# Fitting a nanobody to the BolA-like protein of Fokinia

The site on the BolA-like ATP binding protein from Fokinia poses a mixed chemical problem. A helical face bearing leucines and a tyrosine lies beside a strand bearing lysines, so a binder must cover nonpolar surface while accommodating charges and exposed backbone. Our binder is a nanobody, numbered sequentially along its chain. All structures here, and all judgments of whether a mutation helps binding, are computed rather than measured.

Target sequence: MKKRMTEALLQRFPDAVLSIQEIACDEMHYHISIQTAEFVGKTLLEQHKMVYCTIGEYVGNEVHAVKIKTASPSY

Starting nanobody: QVQLQESGGGLVQAGGSLRLSCAASGSVFGLLYSGWYRQAPGKQRELLASINVLDIIYYADSVKDRFTISRDNAKNTVYLQINSLKPEDTAVYYCNSDIALGEYEEEDYWGQGTQVTVSS

The predicted pose of the binder on its target:
Amino acid sequence: MKKRMTEALLQRFPDAVLSIQEIACDEMHYHISIQTAEFVGKTLLEQHKMVYCTIGEYVGNEVHAVKIKTASPSY
Amino acid sequence: QVQLQESGGGLVQAGGSLRLSCAASGSVFGLLYSGWYRQAPGKQRELLASINVLDIIYYADSVKDRFTISRDNAKNTVYLQINSLKPEDTAVYYCNSDIALGEYEEEDYWGQGTQVTVSS
């Protein structure tokens, strides 16, 4: 699952600095940290929607809980 | 300052229902993620249900079809309707939310918990 989410996020955000960590070692709970230039000028709500939209087919099915931290590059 | 406050717990007979509320107060720009957890004495805290900013919802198998999570964005409040309660559902129920504090600031908050006690 971690590999599939990594591939989907990098396909959508080719410049992303990405970290995906499994919480509780159950392959169902994840914490994602993602930084991309596409977040510049967007609110946190918009940034989170963009990420969940990219991995949405996994969340609620194979992945039970995903907590996300988003960041913009320093420019 | 931002706070999460649970309410709606109490004592109920088996087969009964309660509606739990988790209200975020303060400078809240939005709820990015919210989850309901519970913890019985001597047990690990377990995730029961979650809802994200796109309204993608998860339920644990143990509560599927009995519990319903929802969110009111205007009130920054997340609800958990808990039906067909069993004595095994007795626990302290906690809400957890990742809350947007501004355009670029977010922080994870936990409520203090609300007791649900189910008598047989």
């Amino acid at each position: 699952m971690k590999k599939r989410m990594t591939e989907a996020l990098l396909q959508r955000f080719p410049d992303a600095v990405l970290s995906i960590q499994e919480i509780a070692c159950d392959e169902m709970h994840y914490h994602i940290s993602i930084q991309t230039a596409e977040f510049v000028g967007k609110t946190l709500l918009e940034q989170h929607k963009m990420v969940y939209c990219t991995i949405g087919e996994y969340v609620g099915n194979e992945v039970h809980a995903v907590k996300i931290k988003t960041a913009s590059p320093s420019y | 300052q931002v706070q999460l406050q649970e309410s709606g717990g109490g004592l109920v007979q088996a087969g009964g229902s309660l509606r739990l509320s988790c209200a975020a107060s303060g400078s809240v720009f939005g709820l990015l993620y919210s989850g309901w957890y519970r913890q019985a004495p001597g047990k690990q805290r377990e995730l029961l249900a979650s809802i994200n900013v796109l309204d993608i919802i998860y339920y644990a198998d143990s509560v599927k079809d009995r519990f319903t999570i929802s969110r009111d964005n205007a009130k920054n409040t997340v609800y958990l309707q808990i039906n067909s309660l069993k004595p095994e559902d007795t626990a302290v129920y906690y809400c957890n939310s990742d809350i947007a504090l501004g355009e670029y600031e977010e922080e994870d908050y936990w409520g203090q918990g609300t007791q649900v006690t189910v008598s047989s």

In the starting model, the binder's L32 in CDR1 rests on target L45 and H48, and its V53 and L54 in CDR2 cover the helix around target K49 and Y52. CDR3 runs past target T43 and L44 and offers D98 and D108 to target K69 and K67, respectively. Each round mutates the template, meaning the best design so far.

## Round 1: N52→L and I57→Y

If N52→L and I57→Y are made in CDR2, binding is likely to be poorer. In the template, binder N52 lies against target Y52, and I57 only grazes target G60. The variant cannot be placed reliably on the target, so its contacts offer no explanation, and neither mutation can be blamed alone.

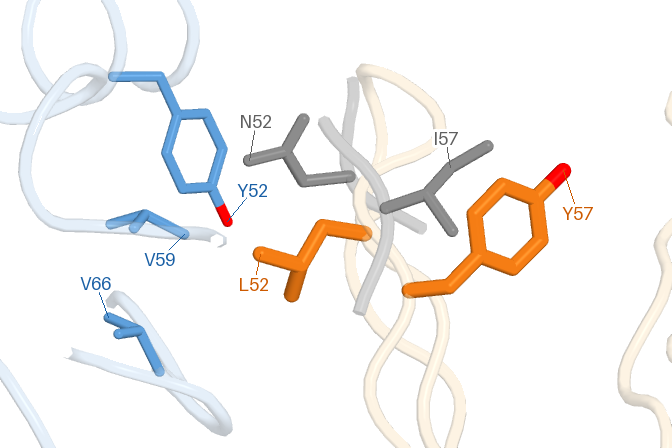
N52→L and I57→Y near target Y52, V59 and V66, with old side chains gray, new ones orange and target residues blue. Here and below, any dashes link polar atoms that lie close in one sampled model; the discussion ignores those that don't recur across predictions.

## Round 2: G30→N and N96→D

Within the binder, G30→N and N96→D leave predicted affinity about the same. N30 in CDR1 settles against target L45, which glycine hardly reached. In CDR3, D96 turns a hydrogen bond with target K67 into a salt bridge, and binder D108 gains one with target K69. The cost of stripping water from these charges may cancel their attraction. The template stays.

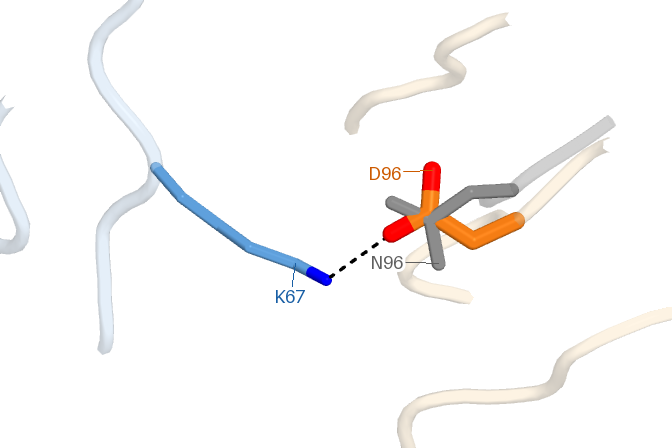
N96→D beside target K67.

## Round 3: D98→Q

If D98→Q is introduced, the predicted verdict is improvement. This CDR3 position gives up its salt bridge with target K69 and instead hydrogen-bonds to the backbone of target I68, while binder E106 loses its hydrogen bond to target H48. Glutamine is longer and neutral, and a strand's backbone plausibly makes a steadier partner than a flexible lysine. This variant becomes the template.

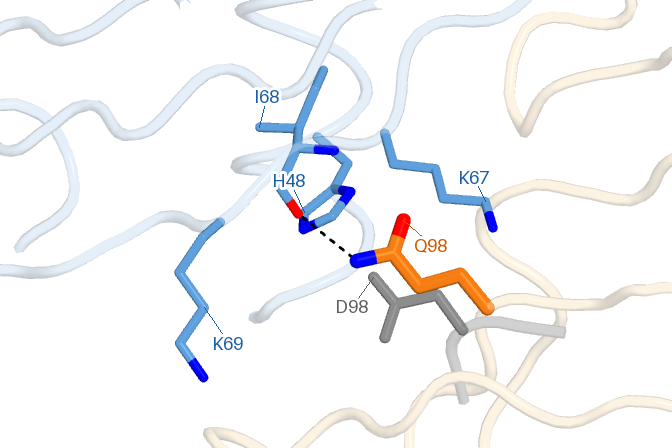
D98→Q with target H48, K67, I68 and K69.

## Round 4: Y58→R

Variant Y58→R is predicted to preserve affinity. The CDR2 tyrosine leans on target H64 and hydrogen-bonds to it, whereas arginine lies along target G60 and N61 and bonds to the G60 backbone. One polar attachment seems to substitute for the other, and the template keeps its tyrosine.

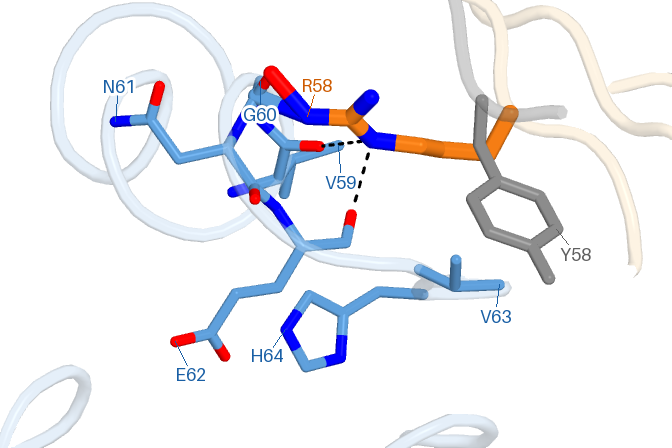
Y58→R beside the target segment from V59 to H64.

## Round 5: E105→T

With E105→T, the binder is expected to engage the target much as before. Both side chains merely brush target L44, so this CDR3 position probably has little at stake in the interface. The mutation is not kept.

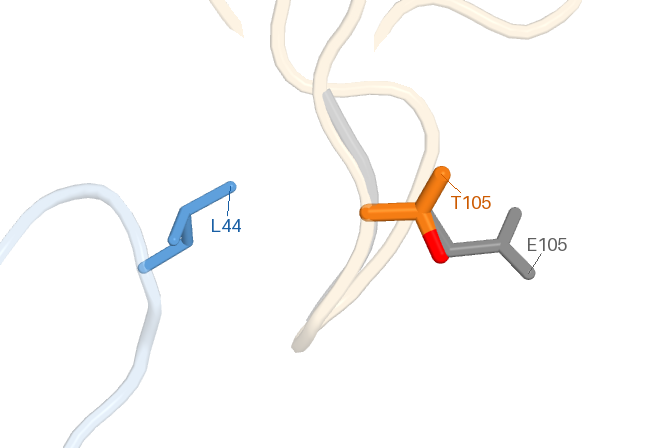
E105→T near target L44.

## Round 6: I56→M and E106→M

If I56→M and E106→M are made, binding is likely to be better. In CDR2, M56 extends isoleucine's contact with target V59 to target Y52 and G56. In CDR3, E106 touches target L44 and forms a salt bridge with K69; M106 lies against target L44, H48 and K69. Binder Q98 also comes to rest on target K67.

Methionine may suit this spot because a lysine's stem is hydrocarbon, and a flexible nonpolar chain can cover it along with the leucine. The round does not separate the mutations, and both enter the template.

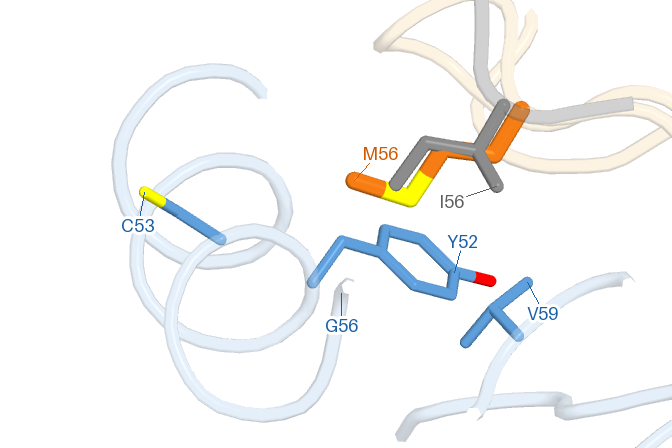
I56→M with target Y52, C53, G56 and V59.

## Round 7: L32→I and G102→D

Together, L32→I and G102→D lower the binder's predicted affinity. I32 retains target L45 and H48, and binder F29 moves onto L45, but binder V53 loses H48. In CDR3, D102 holds no stable contact where glycine skimmed target L44. Either isoleucine's branching near the backbone or the loss of a flexible glycine could disturb the fit. Both are discarded.

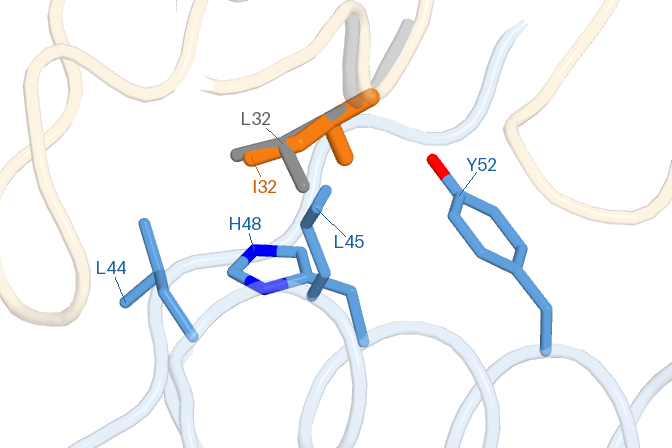
L32→I among target L44, L45, H48 and Y52.

## Round 8: L32→K and S50→A

If L32→K and S50→A are introduced, the predicted verdict is severe impairment, and no dependable pose emerges. Lysine puts a charge where leucine covered target L45 and H48. Alanine removes the hydroxyl with which S50, in CDR2, bonds to the backbone of target H64. Either could be costly, and the template stands.

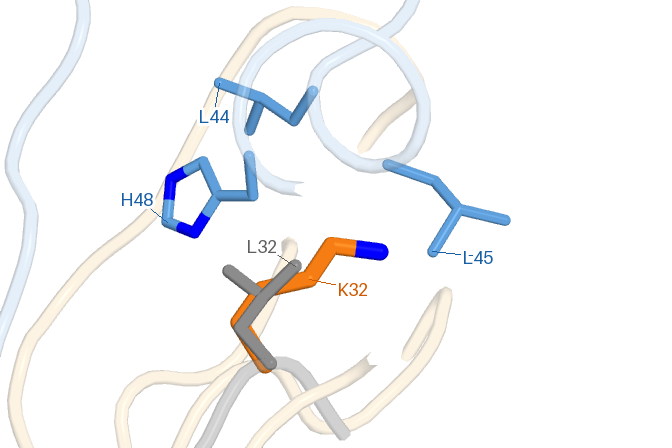
L32→K with target L44, L45 and H48.

## Round 9: A100→K

Variant A100→K is predicted to lower affinity sharply. The CDR3 alanine makes only glancing contact with target L45, and the variant has no trustworthy pose to inspect. My inference is that a long, positive side chain fits badly beside the leucines of this lysine-rich target. A light contact need not mean spare room, and alanine stays.

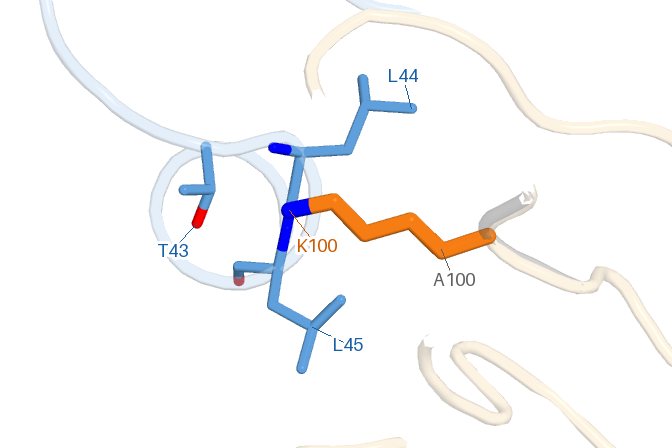
A100→K laid onto the earlier design's pose, near target T43, L44 and L45.

## Round 10: F29→L and Y33→R

Carrying F29→L and Y33→R in CDR1, the binder is expected to bind less readily. L29 loses phenylalanine's faint contact with target L45. Y33 lies on target A65 and K67, whereas R33 brings its positive charge close to that lysine. Binder Q98 also slips off target K67, and binder E103 loses both its contact with target T43 and its backbone hydrogen bond to L44. Repulsion and lost packing are plausible causes, though F29→L may contribute. Neither is retained.

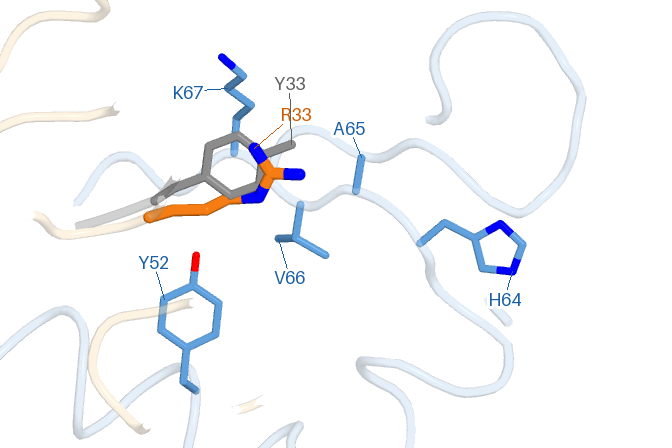
Y33→R with target Y52, H64, A65, V66 and K67.

## Round 11: Y33→S

If Y33→S is made alone, binding is likely to be poorer. Serine gives up target A65 and K67 and scarcely reaches target Y52 and V66. With no charge introduced, this suggests that the ring's broad packing surface matters in itself, which also fits the arginine result. Tyrosine remains.

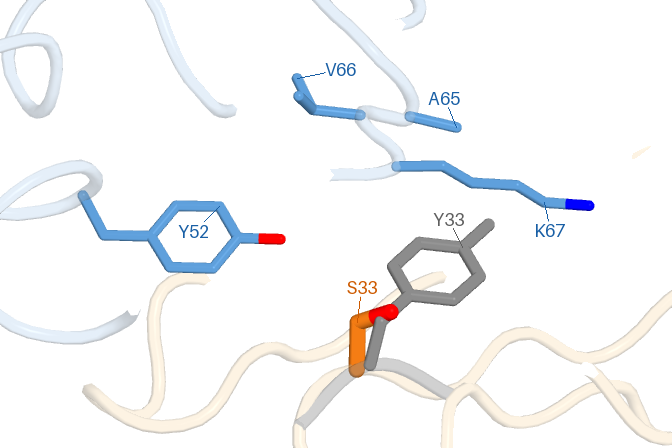
Y33→S with target Y52, A65, V66 and K67.

## Round 12: M56→Q

The M56→Q change does not appreciably alter the binder's computed affinity. Glutamine keeps target V59 and exchanges methionine's packing on target Y52 and G56 for a hydrogen bond to the Y52 backbone. The position appears to accept either chemistry while V59 stays covered. The template is unchanged.

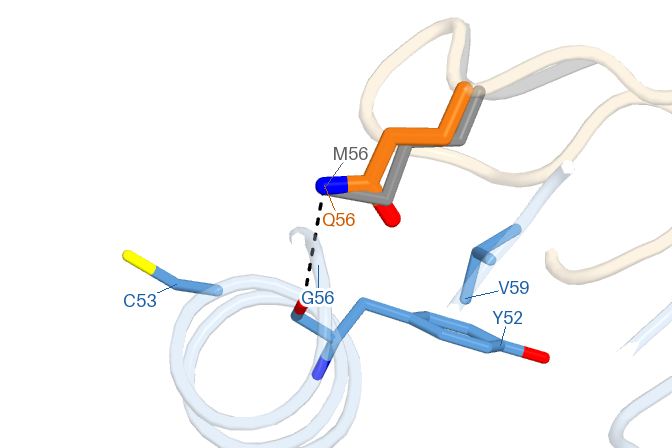
M56→Q with target Y52, C53, G56 and V59.

## Round 13: M56→I and Y58→S

If M56→I and Y58→S are introduced, the predicted verdict is improvement. The restored isoleucine covers target G56 and V59 but releases target Y52. Serine replaces tyrosine's contacts with target G60 and H64 by a hydrogen bond to the H64 backbone. Elsewhere, the binder's framework L47 gains target A65, and its Y104 gains target T43.

The smaller side chain may let the nanobody seat closer, although its effect is not isolated. Both mutations go into the template. Since methionine at 56 proves dispensable, E106→M looks the likelier source of the gain in round 6.

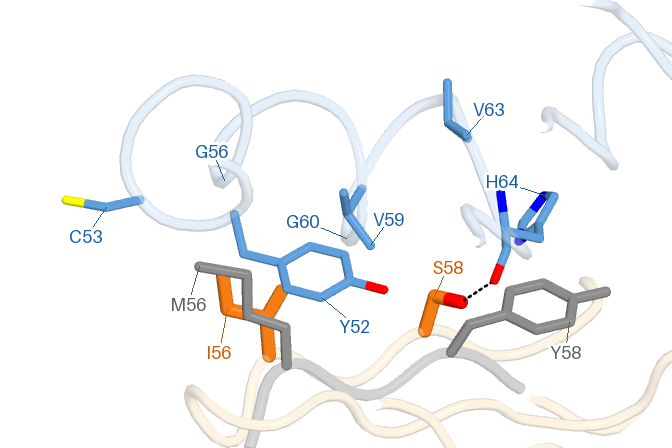
M56→I and Y58→S with target Y52, G56, V59, G60 and H64.

## Round 14: S50→N

Variant S50→N is predicted to lower affinity. Asparagine preserves the hydrogen bond to the backbone of target H64, but binder Y33 loses target A65 and binder I56 loses target G56. The larger amide may prop the surfaces apart. Taken with the alanine variant, this suggests a need for a side chain both small and polar, and serine stays.

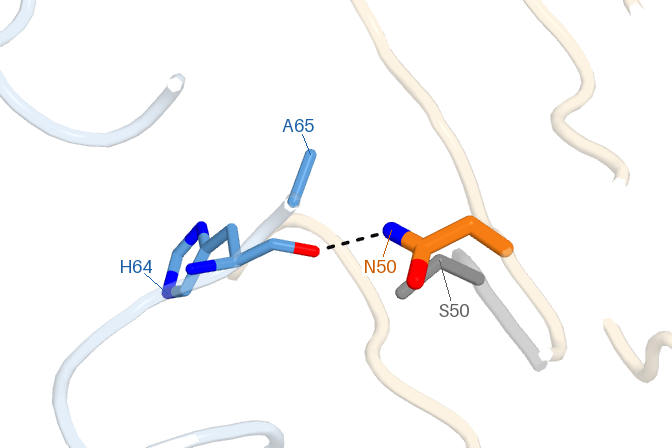
S50→N beside target H64 and A65.

## Round 15: L32→M and L54→I

With L32→M and L54→I, the binder is expected to bind less readily. M32 adds target L44 to L45 and H48, while I54 keeps leucine's partners, target K49, Y52 and C53. Binder M106, however, loses target L44 and K69. The methionines may compete for L44, though the altered branching at 54 could also matter. The template keeps both leucines.

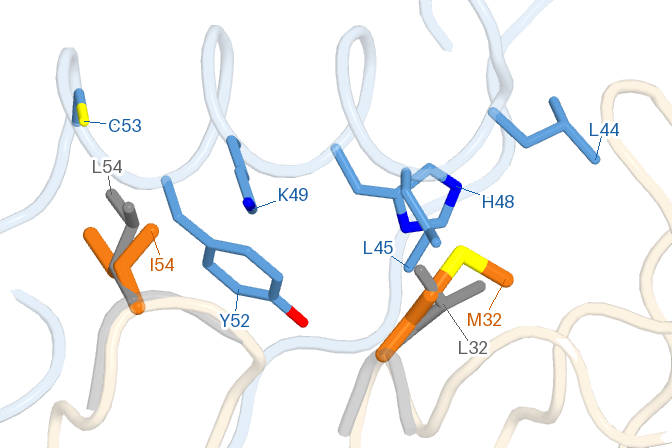
L32→M and L54→I with target L44, L45, H48, K49, Y52 and C53.

## Round 16: F29→L and L54→V

If F29→L and L54→V are made, binding is likely to be poorer. L29 again fails to hold target L45, and the shorter V54 touches target K49 and Y52 but no longer C53. Valine and isoleucine both branch near the backbone, so leucine's shape may fit this helix better, but neither is tested alone. This pair is dropped.

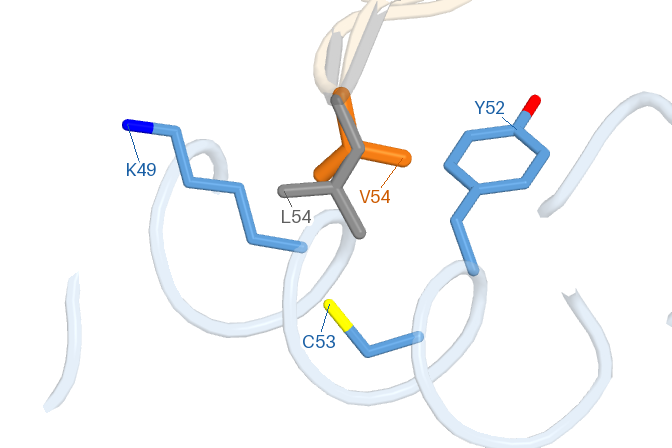
L54→V with target K49, Y52 and C53.

## Round 17: I57→V

Within the binder, I57→V leaves predicted affinity essentially unchanged. Both residues only skim target G60. Binder Y37 gains a hydrogen bond to target H29 while binder I56 loses target G56, shifts that may offset each other. The template is retained.

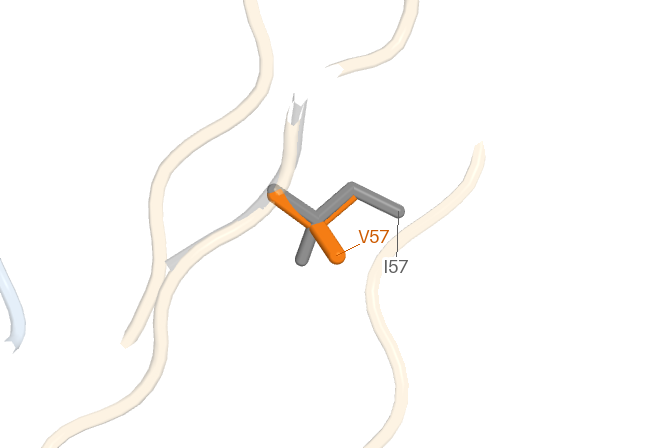
I57→V, with no target residue close enough to be drawn.

## What this target wants from a binder

The best design is the template from round 13, which differs from the start by Y58→S, D98→Q and E106→M. It is predicted to bind far better than the starting nanobody, although its modelled interface is only moderately certain.

Final nanobody: QVQLQESGGGLVQAGGSLRLSCAASGSVFGLLYSGWYRQAPGKQRELLASINVLDIISYADSVKDRFTISRDNAKNTVYLQINSLKPEDTAVYYCNSQIALGEYEMEDYWGQGTQVTVSS

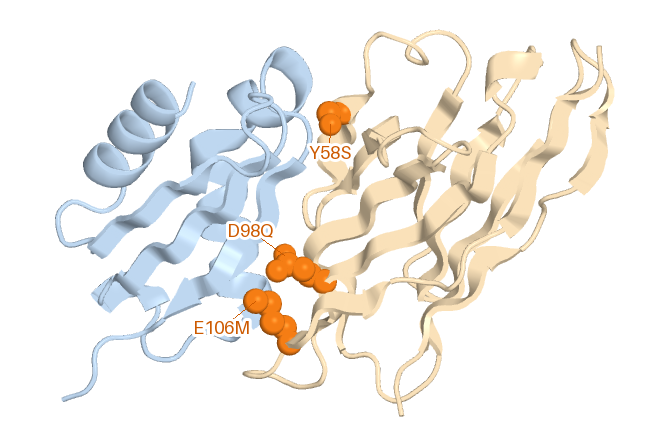
The whole final complex, with the target pale blue, the binder pale orange and side chains that differ from the start as orange spheres.

On the target's helical face, the predictions favor well-fitted nonpolar side chains: binder L32 on L45 and H48, V53 and L54 around K49 and Y52, and M106 spanning L44, H48 and the strand's K69. The support for both leucines and the methionine comes from paired mutations. Binder position 56 covers target V59 but tolerates several chemistries.

Along the target's strand and the loop before it, they favor neutral groups that hydrogen-bond to backbone, with binder S50 and S58 at H64 and binder Q98 at I68. Target K67 is best served by the ring of binder Y33, alongside the hydrogen bond from N96 and the salt bridge from D108. Binder E103 secures the backbone of target L44.

The predictions argue against lysine at binder position 100 and, less cleanly, positive charge at 32 or 33. They also disfavor losing the ring at 33 or enlarging the serine at 50. Extra salt bridges bring no evident reward here, and the modelled gains accompany neutral packing and hydrogen bonds to the target's backbone.